# Single-residue changes in a minibinder against a YbaB/EbfC family protein

The target was a YbaB/EbfC DNA-binding family protein from Micromonosporaceae.

Target sequence: MFDDEPADALGRIDRWEEAIRRRAEQAQALARRTEGLSATARSRDRLVEVTVGREGQIEDLRLAEGIRHQPAATTAREILATLRLAKADLVRQFDEATAATVGVDTETGRALMQSVRNRLGPVDDQQPADPSGGQ

Starting binder: SEERRRVARIVRVVARPARDIPEETFRKAISPEMFSEYRDEFAAAGGGDSEAVRLLAAFVSAHRRFADGELSRDEYLDRLEDIIERLA

Co-folded model of the target and the binder:
């Protein structure tokens, strides 16, 4: 009976096994780098400070007593603006983690960062795709 | 056999991050298609250990079902452990 395993076939198997091993190691490294990520941003006048967790959820909101000297609507706008800054910082942290692990110029890295930006990124970085509000 | 050792090594390598990292991160990092390509190349090589090929196919199926939401992470990991045991 002849040997049925040509060298090219074993070489392809070896390449796939190495690819799988590398991807599993990269996934582990990415998870370690992104575990517990958070970002804190402050408004320019330092009256508002927002901390977001790994998924973009607000984990802490601190308001200085100086907010009592401005309209509540101004404080509300500053909270939302500061939240966007915190989320933008979080996206930057994810980008660094992705670059250090799976690479940002890979199909996996681009897909991961697209997902992160869709969830966390500021609207200025996305093409306007919203349906018209004038339905 | 060498075939069994290869499959066991791959399943162990995948089981570690599947156990240790957030499920959503793991799901995006390792697609079912990568394992399907490996299975096809492994089977085509014709090494003669039909049990290794069958257990690799079972692993690929378990991963695809996990990716599709048909298996929980605990069920997926239980299947990986069973496959590793049978490859021993």
């Amino acid at each position: 009976m002849f040997d049925d395993e040509p060298a090219d076939a074993l070489g392809r198997i070896d390449r796939w096994e190495e690819a799988i091993r590398r991807r599993a190691e990269q996934a582990q490294a990415l998870a370690r780098r992104t575990e517990g990520l958070s970002a804190t941003a402050r408004s320019r006048d330092r009256l508002v400070e927002v901390t977001v967790g790994r998924e973009g959820q607000i984990e802490d909101l601190r308001l200085a007593e100086g907010i009592r000297h401005q309209p509540a609507a101004t404080t509300a706008r500053e909270i939302l603006a500061t939240l966007r800054l915190a989320k933008a910082d979080l996206v930057r942290q994810f980008d660094e983690a992705t670059a250090a692990t799976v690479g940002v110029d890979t199909e996996t890295g681009r897909a991961l960062m697209q997902s992160v930006r869709n969830r966390l990124g500021p609207v200025d970085d996305q093409q306007p795709a919203d349906p018209s509000g004038g339905q | 056999s060498e075939e069994r050792r290869r499959v066991a090594r791959i399943v162990r390598v995948v089981a570690r991050p599947a156990r240790d990292i957030p499920e959503e991160t793991f799901r995006k990092a390792i697609s079912p298609e990568m394992f399907s390509e490996y299975r096809d190349e492994f089977a085509a090589a014709g090494g003669g250990d039909s049990e290794a090929v069958r257990l690799l196919a079972a692993f690929v199926s378990a991963h695809r079902r996990f990716a599709d939401g048909e298996l929980s992470r605990d069920e997926y990991l239980d299947r990986l452990e069973d496959i590793i045991e049978r490859l021993a």

All structures and effects on binding below came from a prediction model and are presumably reasonable estimates, but none was measured.

## 1. Mutant p.Thr25Ile

The binder change p.Thr25Ile raised predicted affinity over the starting design. Thr25, in helix 2, had only grazed target Leu30 and Arg54, whereas isoleucine packed against target Leu30 and Ala31. A larger, nonpolar side chain probably suited this hydrophobic patch better. Nearby, binder Glu24 gained a hydrogen bond to target Ser115. The mutant became the incumbent, the design against which the next change was judged.

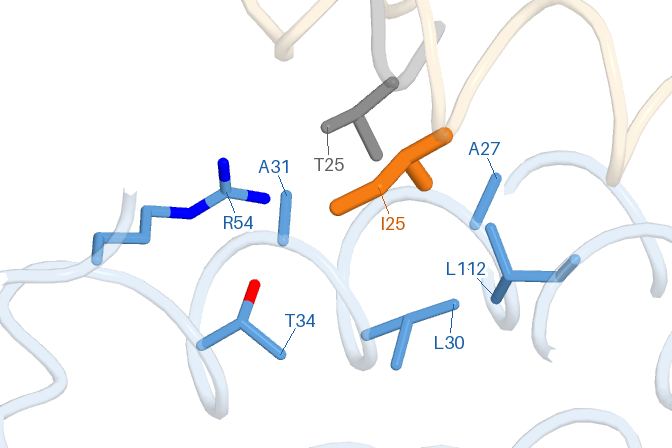
The p.Thr25Ile site with target Leu30, Ala31 and Arg54, showing the old side chain in gray, the new one in orange and target residues in blue. Throughout, dashed lines are the polar contacts of just the one model drawn; a bond that most other predictions lack is treated as absent in the text.

## 2. Mutant p.Arg6Lys

With p.Arg6Lys, predicted affinity was essentially unchanged. Arg6, in binder helix 1, had formed salt bridges with target Asp14 and Glu17. Lysine kept the Asp14 bridge and lay against target Leu10 and Ile13, while binder Arg9 paired with Glu17. The acidic patch thus remained matched by positive charge, which may explain the tolerance. Arg6 was retained.

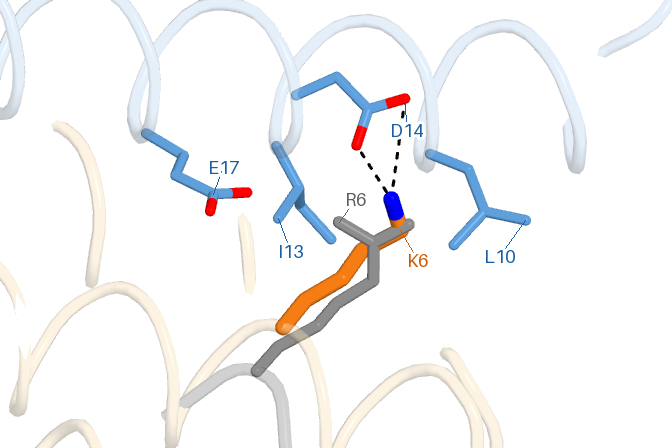
The p.Arg6Lys change beside target Leu10, Ile13, Asp14 and Glu17.

## 3. Mutant p.Ile10Val

The p.Ile10Val mutant ranked about level with the incumbent. Ile10, in helix 1, had packed on target Glu17 and Ile20, and the shorter valine reached only Glu17. Valine is also nonpolar and β-branched, which apparently sufficed here. The change was not carried forward.

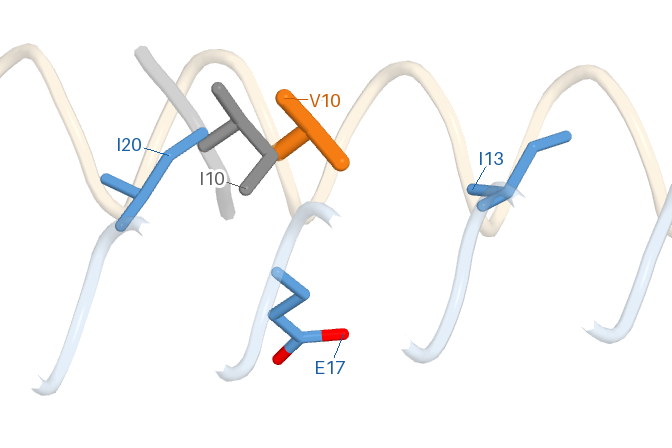
Target Ile13, Glu17 and Ile20 around p.Ile10Val.

## 4. Mutant p.Met34Leu

The change p.Met34Leu was predicted to improve binding. In the incumbent, Met34 of helix 3 contacted target Ala19, Ile20 and Arg23. Leucine kept these partners and also packed on target Trp16. Its branched, less flexible side chain plausibly fitted this largely nonpolar face more closely. This mutant became the incumbent.

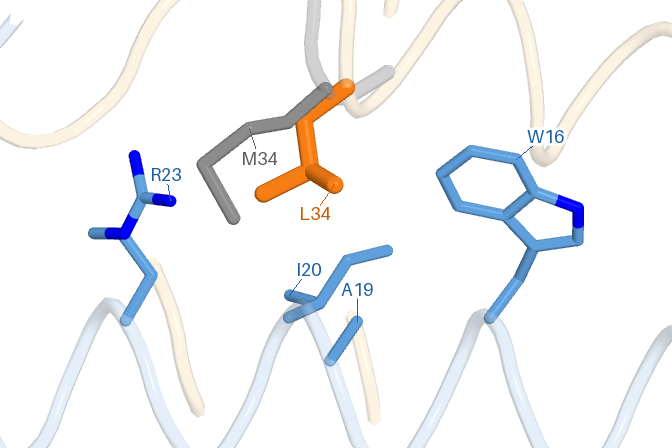
The p.Met34Leu change with target Trp16, Ala19, Ile20 and Arg23.

## 5. Mutant p.Ile10Lys

Predicted affinity fell sharply with p.Ile10Lys. Ile10 had rested against target Glu17 and Ile20, but the mutant could not be placed reliably on the target, so no new contacts could be assigned. Although Glu17 offered an opposite charge, the cost of putting a charged group into a packed site may have dominated. Ile10 was kept.

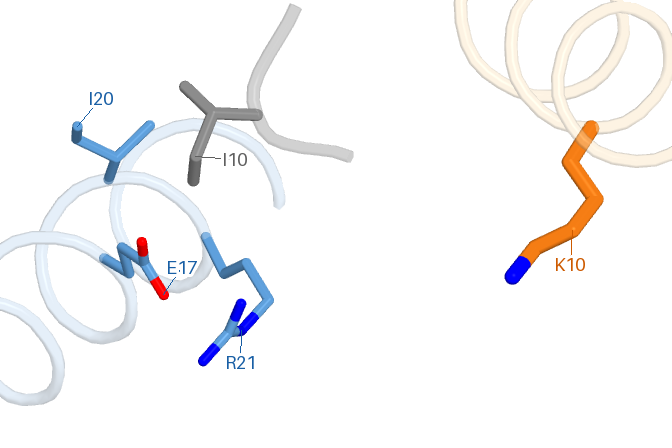
The p.Ile10Lys mutant laid onto the earlier design's pose, near target Glu17, Ile20 and Arg21.

## 6. Mutant p.Glu41Leu

The change p.Glu41Leu made no appreciable difference to the ranking. Glu41, in helix 3, had packed on target Arg12 and Trp16 and formed a salt bridge with Arg12. Leucine preserved the packing without the charge pair. That bridge therefore seemed dispensable, or was offset by gains such as one between binder Arg9 and target Glu17. The incumbent stood.

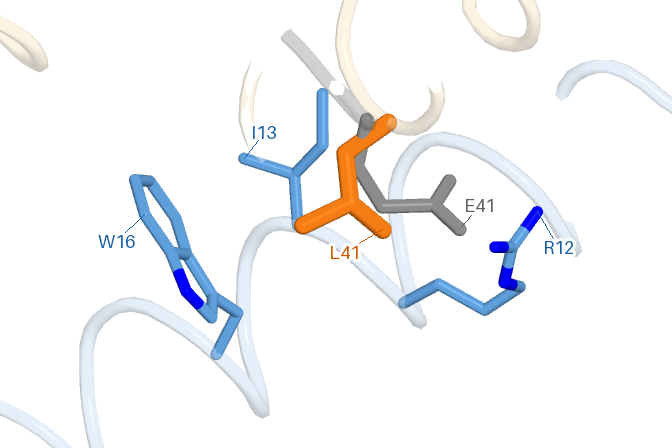
Target Arg12, Ile13 and Trp16 at the p.Glu41Leu site.

## 7. Mutant p.Lys28Ala

The p.Lys28Ala mutant ranked higher than the incumbent. Both lysine and alanine at this helix 2 position packed on target Ala111 and Leu112, but the binder shifted its pose. In helix 1, binder Arg6 gained contact with target Leu10, and binder Ile10 exchanged target Ile20 for Ile13. Removing a long, charged side chain may have let helix 2 settle against the nonpolar surface. This mutant became the incumbent, carrying Ile25, Ala28 and Leu34.

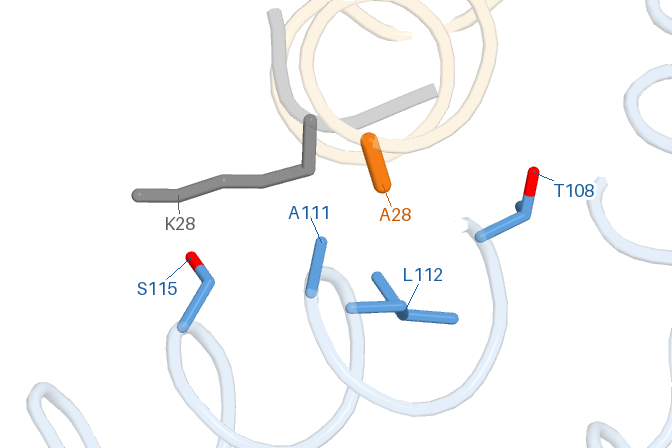
The p.Lys28Ala change facing target Thr108, Ala111, Leu112 and Ser115.

## 8. Mutant p.Glu24Leu

The change p.Glu24Leu was predicted to impair binding severely. Glu24, in helix 2, had packed along target Leu112, Ser115 and Arg119, with a hydrogen bond to Ser115 and a salt bridge to Arg119. Leucine can form neither interaction, and in a shifted pose it lay against target Phe94 and Arg119. The new nonpolar contact apparently could not replace the polar anchor, and the change was discarded.

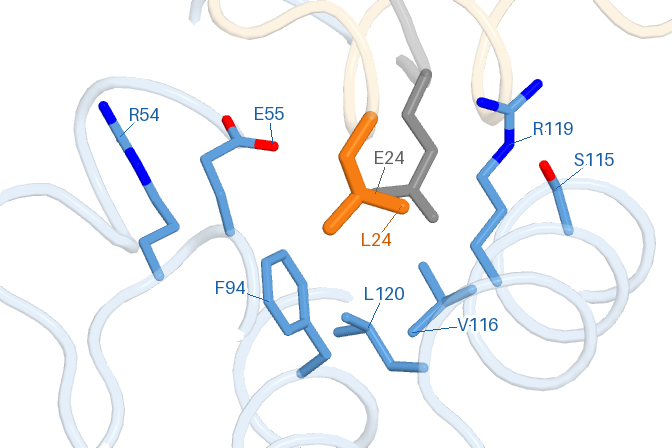
The p.Glu24Leu site with target Phe94, Ser115 and Arg119.

## 9. Mutant p.Phe42His

Predicted affinity was lower with p.Phe42His. Phe42, in helix 3, had packed on target Ile13 and Trp16, whereas histidine made only marginal contact with Ile13. Binder Val13 and Val14 also lost their contact with target Trp16. The smaller, more polar ring was probably a poorer partner for this hydrophobic cluster. Phe42 was retained.

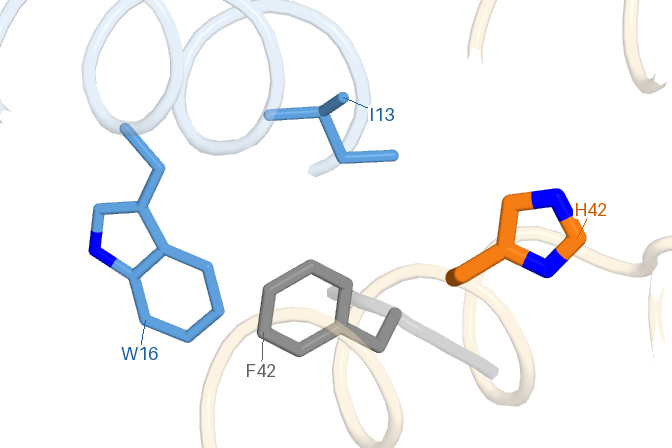
The p.Phe42His change beside target Ile13 and Trp16.

## 10. Mutant p.Phe42Val

The p.Phe42Val mutant ranked far below the incumbent and was not kept. Valine still packed on target Ile13 but did not reach Trp16 as phenylalanine had. Taken with the histidine result, this suggested that the site needed a side chain both large and nonpolar. Valine also favors helices less, which may have added to the cost.

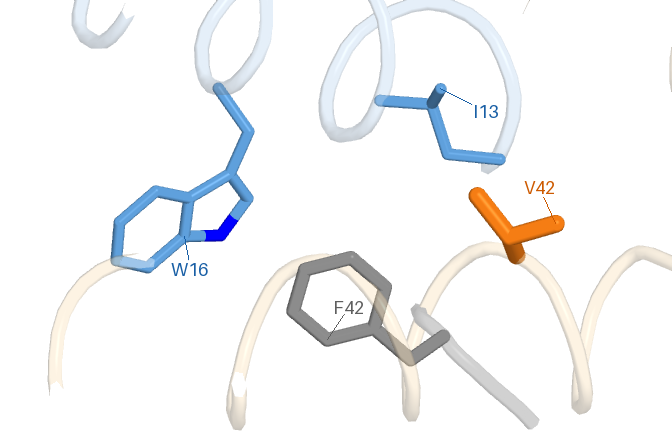
Target Ile13 and Trp16 at the p.Phe42Val site.

## 11. Mutant p.Pro22Met

With p.Pro22Met, predicted affinity dropped steeply. Pro22, in the loop before helix 2, had packed on target Ala31. Methionine instead met target Arg54, Glu55 and Phe94 as the binder moved to a different pose. Proline restricts the backbone and may have held the loop in a shape that positioned helix 2, a role the flexible methionine could not fill. Pro22 stayed.

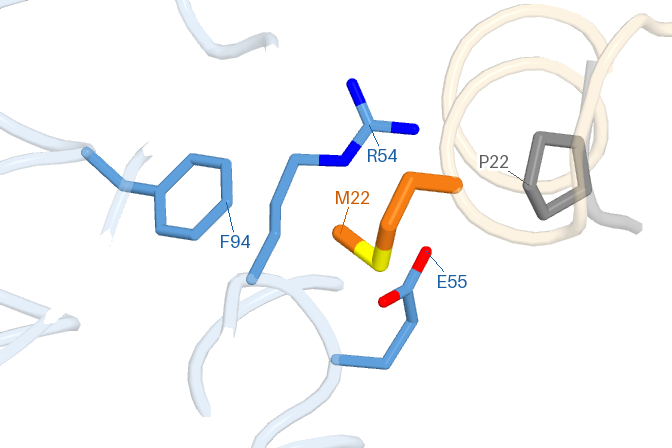
The p.Pro22Met change with target Arg54, Glu55 and Phe94, the old binder laid onto the new pose.

## 12. Mutant p.Glu24Ser

Predicted affinity was much lower for p.Glu24Ser. Serine lost the glutamate's hydrogen bond to target Ser115, its salt bridge to Arg119 and its packing on Leu112. In a shifted pose, it hydrogen-bonded to target Glu55 and still touched Arg119. A short, neutral polar group appeared to be no substitute for the carboxylate, so Glu24 was kept.

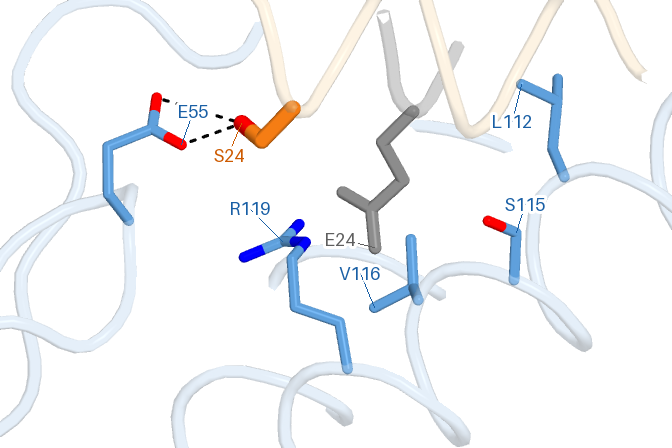
The p.Glu24Ser site with target Glu55, Leu112, Ser115 and Arg119.

## 13. Mutant p.Glu24Gln

The change p.Glu24Gln caused a large fall in predicted affinity and was dropped. Glutamine did not reproduce the bonds to target Ser115 and Arg119, and only brushed Glu55 and Arg119 after the pose shifted. Because glutamine nearly matches glutamate in size and shape, the result pointed to negative charge as the key feature missing from the leucine, serine and glutamine mutants alike.

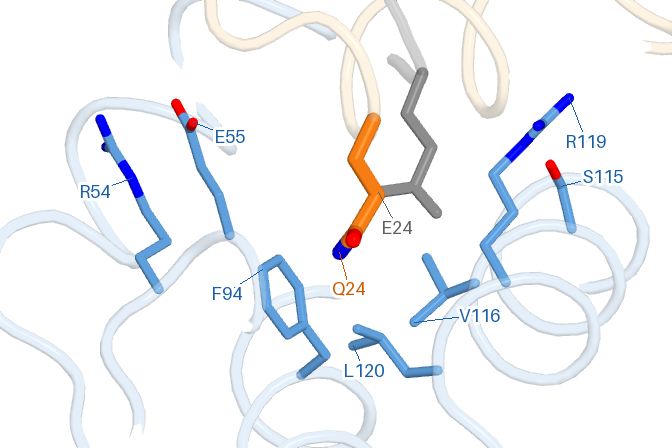
The p.Glu24Gln change near target Glu55, Ser115 and Arg119.

## 14. Mutant p.Ile10Leu

The p.Ile10Leu mutant ranked lower than the incumbent. Ile10 by now packed on target Ile13 and Trp16, while leucine contacted Trp16 and Glu17. Binder Val13 and Val14 also lost touch with target Trp16. Given the earlier tolerance of valine, the site seemed to prefer a β-branched nonpolar residue, although valine had been tested before the incumbent's pose shifted. Ile10 remained.

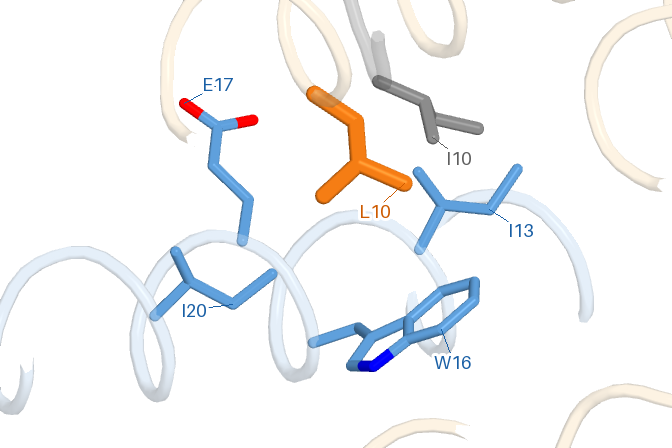
Target Ile13, Trp16, Glu17 and Ile20 around p.Ile10Leu.

## 15. Mutant p.Ile30Leu

Predicted affinity held about steady with p.Ile30Leu, which was not adopted. Ile30, in the loop after helix 2, had packed on target Ile20 and Arg23, and leucine kept only Arg23. Binder Ile10 moved from target Ile13 and Trp16 onto Ile20, possibly compensating. Ile10 had also lost those partners in several lower-ranking mutants, so that loss alone was unlikely to explain their decline.

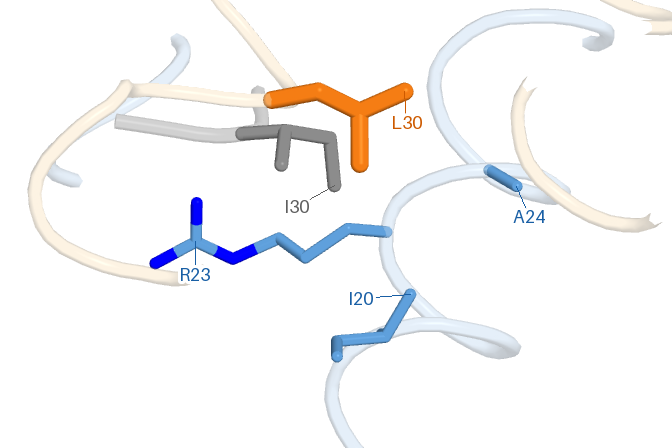
The p.Ile30Leu change with target Ile20, Arg23 and Ala24.

## 16. Mutant p.Ala28Leu

The change p.Ala28Leu was predicted to impair binding greatly. Leucine packed on target Ala111 and Leu112, just as alanine had, but the pose shifted. Since alanine outranked both lysine and leucine, limited space was the likeliest explanation: even a nonpolar side chain could hold helix 2 away from the target if it was too bulky. Ala28 was retained.

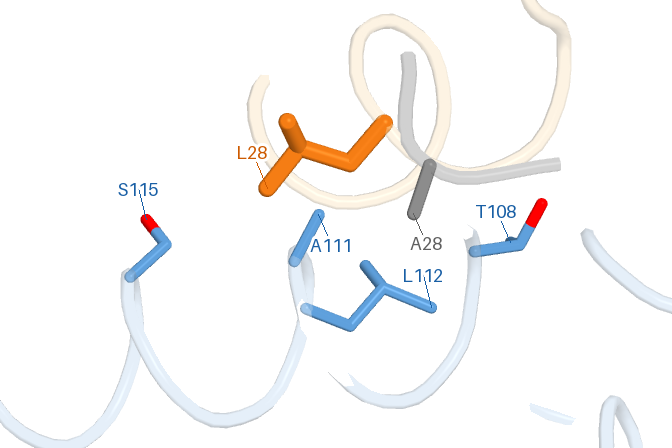
The p.Ala28Leu change facing target Thr108, Ala111, Leu112 and Ser115.

## 17. Mutant p.Ala29Asp

Predicted affinity fell with p.Ala29Asp. Ala29, at the end of helix 2, had formed a backbone hydrogen bond with target Arg23. Aspartate kept it, added a salt bridge to Arg23 and a hydrogen bond to target Thr108, and packed on both. These contacts did not explain the decline, though the cost of stripping water from the carboxylate may have contributed. The incumbent was unchanged.

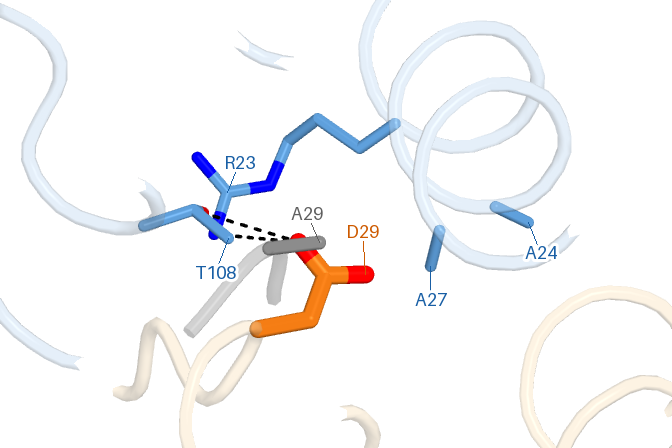
The p.Ala29Asp site with target Arg23, Ala27 and Thr108.

## Best design and features favored by the predictions

The best design was p.Thr25Ile/p.Lys28Ala/p.Met34Leu. It ranked far above the starting binder, and its interface was predicted with confidence.

Final binder: SEERRRVARIVRVVARPARDIPEEIFRAAISPELFSEYRDEFAAAGGGDSEAVRLLAAFVSAHRRFADGELSRDEYLDRLEDIIERLA

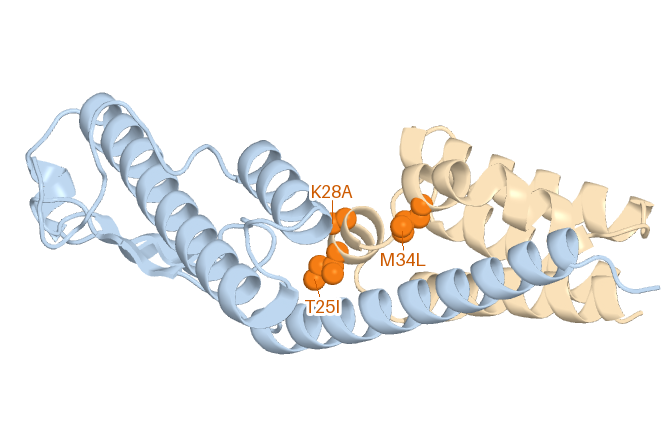
The whole final complex, with the target in pale blue, the binder in pale orange and side chains that differ from the start as orange spheres.

The predictions favored nonpolar coverage of the target helix bearing Ile13, Trp16 and Ile20. On the binder, this meant a large hydrophobic ring at position 42, a β-branched nonpolar residue at 10 and leucine at 34. Binder Val13, Val14, Phe35 and Tyr38 also packed on target Trp16, but were not varied.

Around binder helix 2, the predictions favored isoleucine at 25 against target Leu30 and Ala31, a small residue at 28 against target Ala111 and Leu112, and proline at 22 in the preceding loop. They strongly favored glutamate at 24, paired with target Ser115 and Arg119. Binder positions 6, 30 and 41 tolerated the one alternative tried at each.

The changes to avoid, according to the predictions, were removing the charge at binder position 24, adding bulk at 28, replacing Pro22 with methionine, placing a smaller or more polar residue at 42, and introducing lysine or leucine at 10. Aspartate at 29 was also disfavored, showing that added polar contacts did not guarantee higher predicted affinity.